Designing a minibinder against a family 9 glycosyl transferase

The target is a family 9 glycosyl transferase from Cyanophyceae.

Target sequence: MQIDWQEVKRLLVVVVGDPAVMPALHRLKILAHAKITLLATQHLADTAGLCAIFCTTNWVNVSKETGLVKKLCNLRFNAAIIFTAQSESPYPLAYLCYLAGIPIRVGQSKEFGGSVLSHWIKPPLEDLPKIDPHLYLLDAVNFPFTVIPDL

Starting binder: SEEARLETLELMFKLPPSLQDKAFDLLVMGKGDPEEFVEEIRKNMPKKEAEKSIKKFKEIREKIRQ

Modelled complex:
């Protein structure tokens, strides 16, 4: 089912591991109609204009001690996009998004995502190194793009 | 329950990626074969970690049935 990105008012962006995510974050920052909140496992170099909630690798303890799931519920996200490093799985944080009541949960995995992802995207083949997997994810879910790449 | 939800999240982080979605299907959606899942844990994890994960999986299932 295609996502109507113009109807997404609050977008959670989850960054797991150490992905090279900045081109995709830039595209989201420029072209999203939504207010973007960032949930990440590490501090990212340019998060200006994004509302970061947490930078942690201990999501279970943070969830128990800070009420993270309740906080995410209260923000009423329409969608979540989960960016993972090649060696990381989107599924535990997709489940966290499910608990937070987020209906659109987008992620990449070689394994079938079942019900935990609403939009499971198969990553590009490993032997195509010119393809940015995070931009590929955005393309696969029809997120807007610009046609001015030579600048 | 809240406790069972967070225990499920904790279990998923400890499982190999190929089993994380199956854990969700079994524990949240009620789909799949729990005996097959236990055998896949034993096959794909070191024995000590596998037995801890199996024990936790069975505990979570029992809480959900209550």

All structures and binding outcomes here are computed predictions, not laboratory measurements.

1. The starting binder is our first baseline. Its L9, in helix 1, rests against target P92 and Y95. Is the interaction likely to be reinforced by the mutation L9E? Result: No, likely severely undermined. The variant cannot be placed on the target with confidence, probably because burying a charged glutamate against these two rings is costly. Leucine stays.

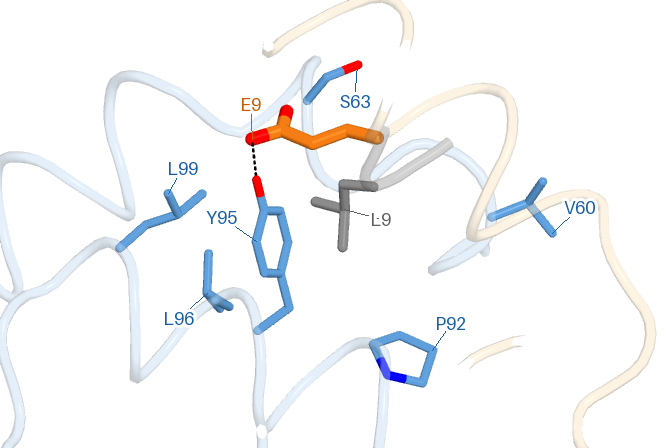
L9E is shown with the old side chain in gray, the new one in orange, and target residues including P92 and Y95 in blue. In every panel, a dashed line is a polar contact in that particular model; the description keeps to bonds found in a majority of the models.

2. Binder M12, one turn along helix 1, touches target Y91, P92 and Y95. If M12I went in, would the complex be more or less stable? Result: Predicted to be far less stable. No reliable binding arrangement emerges. Isoleucine is also hydrophobic, but its shorter, branched shape may not fit among the rings as flexible methionine does. We keep M12.

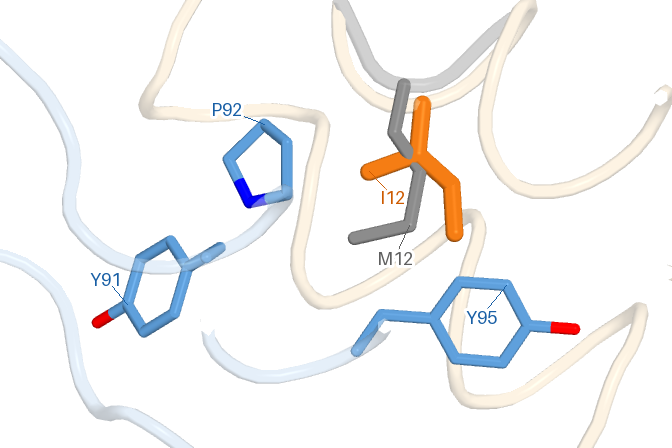
M12I is laid onto the baseline's pose beside target Y91, P92 and Y95.

3. In helix 2, binder P17 lies against target S89. Is the binder improved by P17F? Result: It appears not; predicted binding hardly changes. The phenylalanine keeps target S89 and adds E88, P90, Y91, S109 and E111, while binder S18 loses touch with target E111. Touching more residues need not mean a better interface, and the baseline stands.

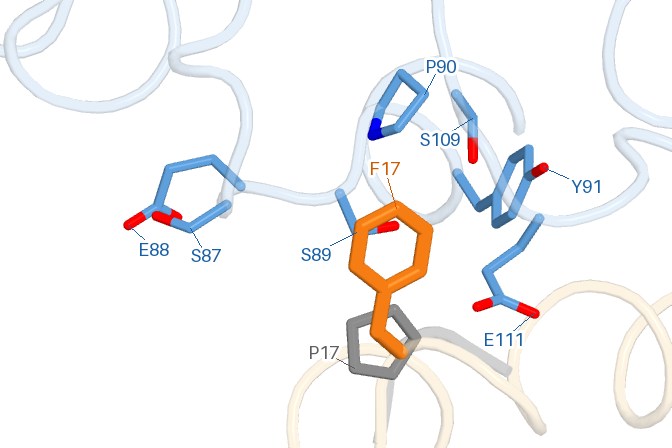
P17F is shown among target residues including E88, S89, P90, Y91, S109 and E111.

4. Binder F24, in helix 2, sits between the target's helical Y95 and Y98 and its loop residues S115 and V116. After F24V, how well does the binder bind? Result: Probably far less well than before. Valine touches only target Y91, and the binder shifts. Its D21 gains a hydrogen bond to target S89 and its M29 meets target G114, but its M12, P17 and S18 lose contacts. Valine seems too small to span the helix and loop, so F24 remains.

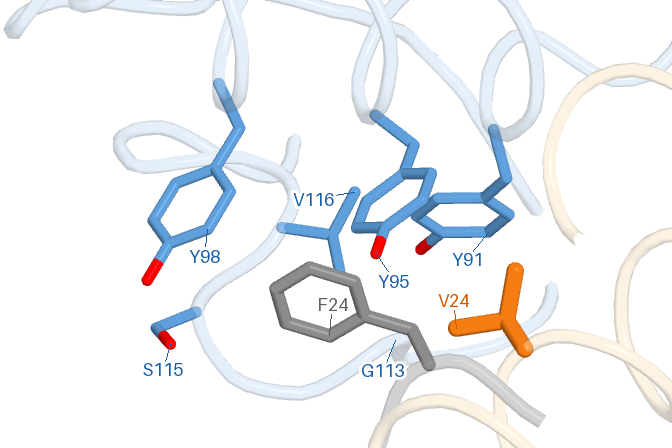
F24V is shown with target Y91, Y95, Y98, G113, S115 and V116.

5. Back in helix 1, binder T8 leans on target Y95. Is the effect of T8R on affinity enhancing, neutral or detrimental? Result: Predicted to be strongly detrimental. The variant has no dependable position on the target. A long, charged arginine may be hard to accommodate where compact threonine meets the ring. The mutation is dropped.

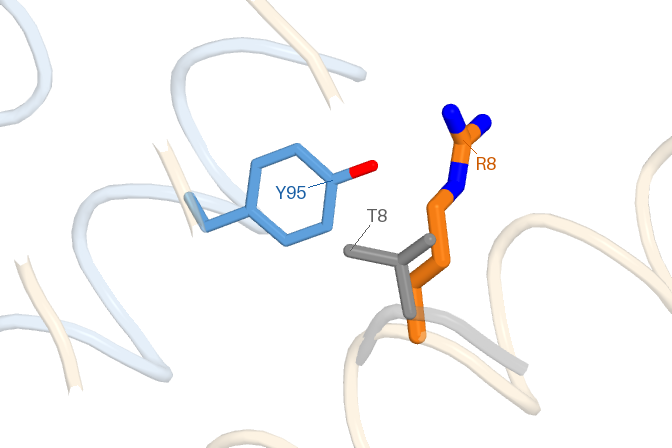
T8R is shown next to target Y95.

6. Binder Q20, in helix 2, hydrogen-bonds to target S89 and lies against target Y91 and P92. Is the interaction likely to be reinforced by Q20I? Result: No, likely greatly undermined. How this variant would dock is uncertain. Isoleucine's side chain cannot form the hydrogen bond, a plausible cause, although its branching could also matter. Glutamine stays.

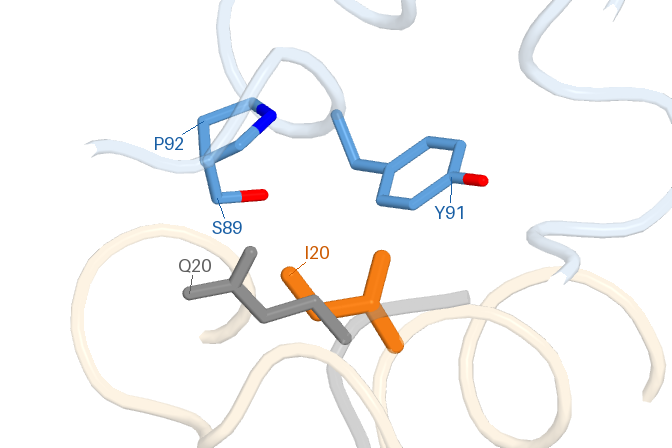
Q20I is shown with target S89, Y91 and P92.

7. This round returns to binder F24 and its contacts with target Y95, Y98, S115 and V116. With F24M, would the complex be more or less stable? Result: Much less stable, by prediction. No convincing complex is found. Methionine reaches farther than valine, so the outcome suggests that a flat ring matters as well as hydrophobic length. The baseline is unchanged.

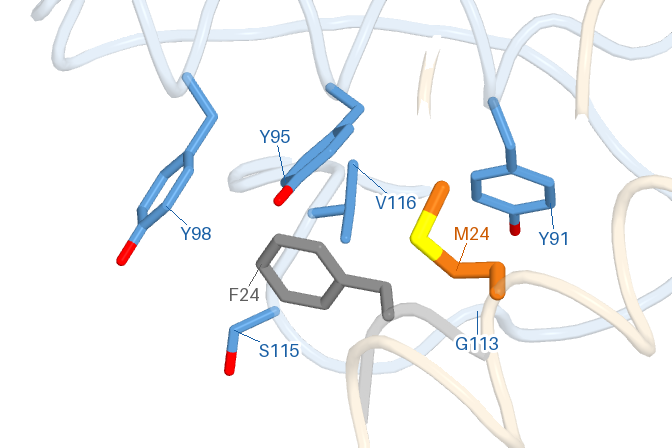
F24M is shown among target residues including Y95, Y98, S115 and V116.

8. Binder Q20 still bonds to target S89 alongside target Y91 and P92. Is the binder improved by Q20M, which supplies an unbranched side chain of similar length? Result: It appears not; predicted binding worsens sharply. Again the binder cannot be placed reliably. Both replacements lack glutamine's amide, which points to the hydrogen bond more than to shape. We retain Q20.

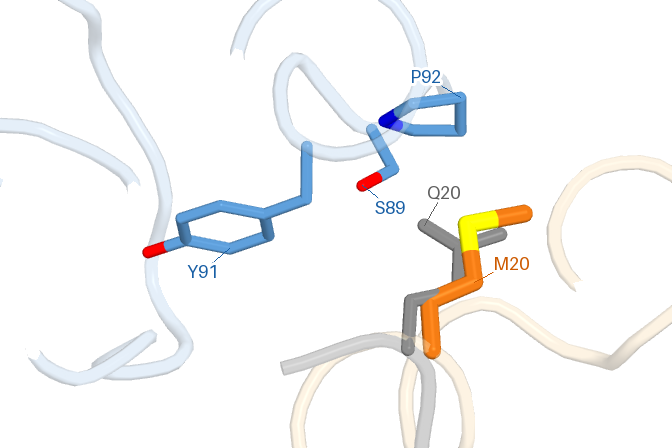
Q20M is shown beside target S89, Y91 and P92.

9. F24Y adds a hydroxyl to the binder ring that meets target Y95, Y98, S115 and V116. After this mutation, how well does the binder bind? Result: Probably less well than before. Tyrosine keeps target Y95, S115 and V116 but loses Y98, and binder S18 parts from target E111. The ring seems to preserve much of the fit, while the hydroxyl may need space or a polar partner that the site lacks. Phenylalanine stays.

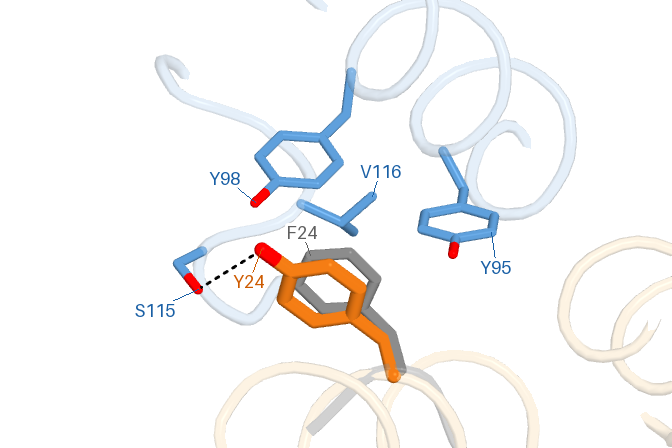
F24Y is shown with target Y95, Y98, S115 and V116.

10. F24W puts a larger aromatic group at the same binder position, between the target's tyrosines and loop. Is its effect on affinity enhancing, neutral or detrimental? Result: Computed to be highly detrimental. No trustworthy bound structure emerges, perhaps because the double ring is too bulky. The site appears closely matched to phenylalanine, which we keep.

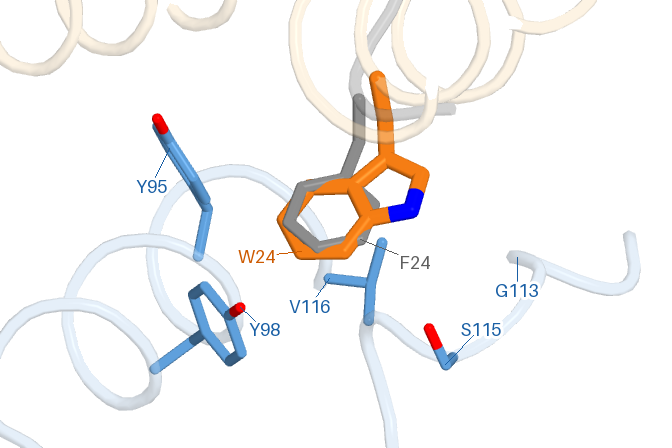
F24W is shown with target Y95, Y98, G113, S115 and V116.

11. L9V shortens the binder side chain that touches target P92 and Y95 while leaving it nonpolar. Is the interaction likely to be reinforced? Result: No, likely badly undermined. The binder's placement becomes uncertain. Avoiding charge is apparently not enough here: valine may lack the reach, and it is also less suited to a helix. L9 remains.

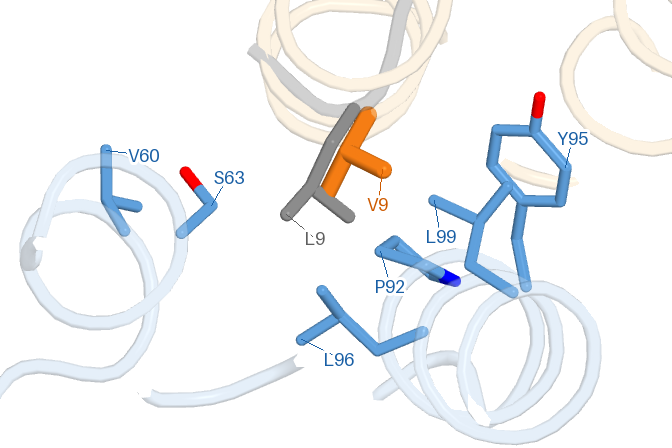
L9V is shown among target V60, S63, P92, Y95, L96 and L99.

12. Binder M29, in helix 2, only grazes target Y98 and S115. If M29K went in, would the complex be more or less stable? Result: Predicted to be far more stable. Lysine brushes the same residues just as lightly, so its own contacts do not explain the gain. Elsewhere, binder D21 now rests on target S115 and hydrogen-bonds to the backbone of target S115 and V116, while binder S18 loses target E111. The benefit may come indirectly, through closer seating against that loop. M29K joins the baseline.

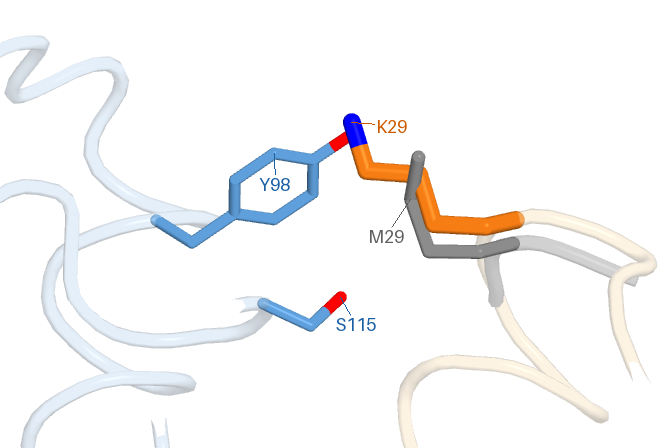
M29K is shown near target Y98 and S115.

13. In the new baseline, binder L9 touches target V60, P92 and Y95. Is the binder improved by L9M? Result: It appears not; modelled binding is about the same. Methionine keeps target V60 and Y95 and trades P92 for L96. Taken with glutamate and valine, this suggests that the position needs a nonpolar side chain of sufficient length. The baseline keeps leucine.

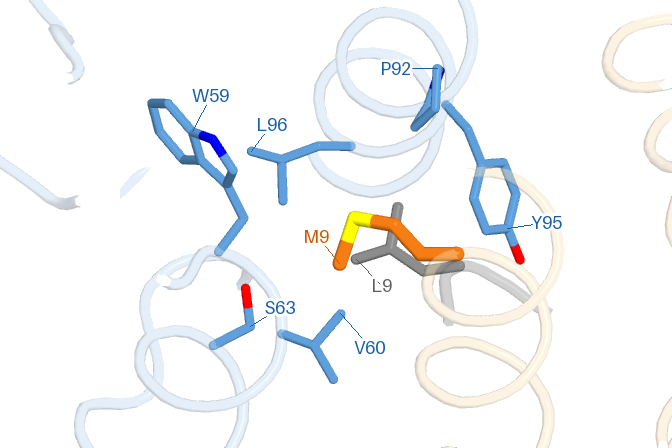
L9M is shown with target residues including V60, P92, Y95 and L96.

14. Binder F13, in helix 1, nestles among target W59, V60, P92 and L93. After F13L, how well does the binder bind? Result: Probably less well than before. Leucine retains only target W59 and P92. Binder L9 and E10 also lose target V60, and binder L6 moves from target K64 to T66. The smaller side chain likely underfills this hydrophobic patch, so F13 stays.

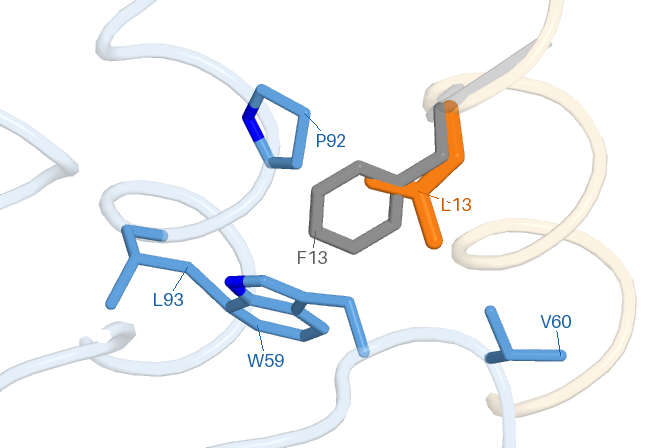
F13L is shown with target W59, V60, P92 and L93.

15. Binder D21, in helix 2, touches target G113 and S115 and hydrogen-bonds to the backbone of target S115 and V116. Is the effect of D21P on affinity enhancing, neutral or detrimental? Result: Predicted to be enhancing. Proline gives up those hydrogen bonds and lies against target Y91, G113 and V116. Nonpolar contact without the cost of burying a charge may outweigh the loss, and proline is often tolerated near the start of a helix. D21P is carried forward.

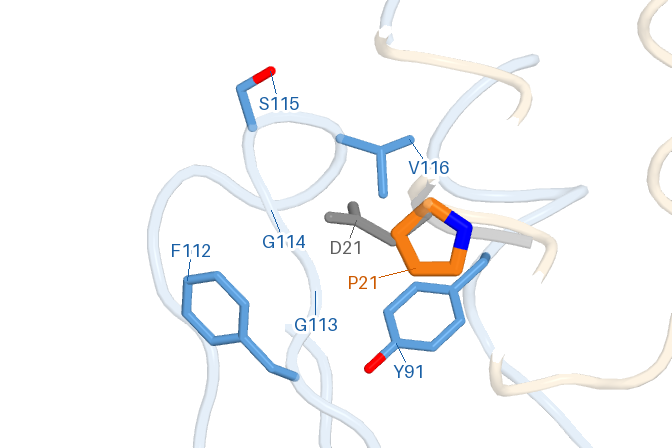
D21P is shown with target Y91 and the loop from F112 to V116.

16. Binder T8 still leans on target Y95. Is the interaction likely to be reinforced by T8I? Result: No, likely left as is. Isoleucine touches the same tyrosine. Threonine's hydroxyl therefore seems dispensable, and arginine's earlier effect more plausibly reflects its length or charge. We keep T8.

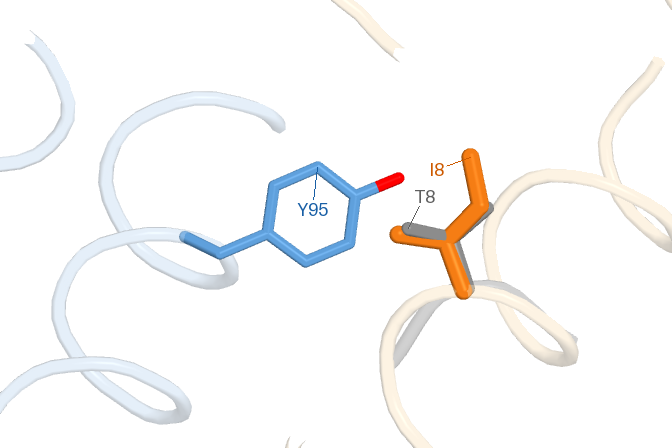
T8I is shown next to target Y95.

The best design carries M29K and D21P. It is predicted to bind far better than the starting binder, with a confidently modelled interface.

Final binder: SEEARLETLELMFKLPPSLQPKAFDLLVKGKGDPEEFVEEIRKNMPKKEAEKSIKKFKEIREKIRQ

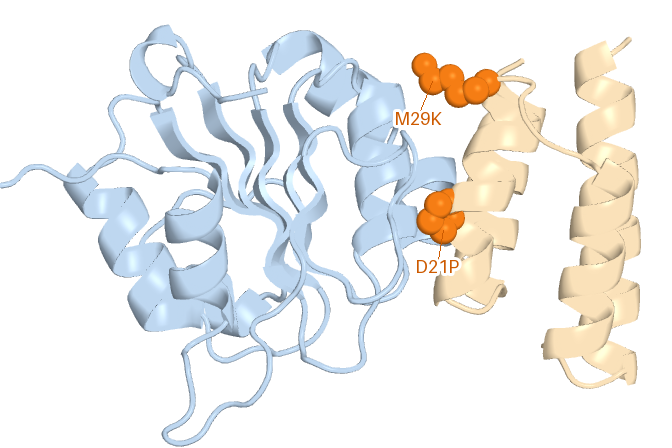
The final complex is shown with the target in pale blue, the binder in pale orange, and the side chains from D21P and M29K as orange spheres.

Against this target, the predictions favor close, largely nonpolar packing around its Y91, P92, Y95 and Y98. On binder helix 1, that means a compact, uncharged threonine or isoleucine at position 8, leucine or methionine at 9, methionine at 12, and phenylalanine at 13 to cover target W59 and V60. On helix 2, they favor glutamine at 20 to hydrogen-bond with target S89, proline at 21 against the target loop, and phenylalanine at 24 to bridge that loop and the tyrosines.

Lysine is preferred to methionine at binder position 29, where it rests on target Y98 in the final model, though the reason is uncertain. Binder R5 and V28 also contact target Y95, and binder D25 hydrogen-bonds to target S115, but no round tests their importance.

The predictions argue against arginine at binder position 8, glutamate or a short side chain at 9, branched isoleucine at 12, the smaller leucine at 13, and nonpolar replacements at 20. At 24, they favor phenylalanine over every alternative tried, even the other aromatic ones.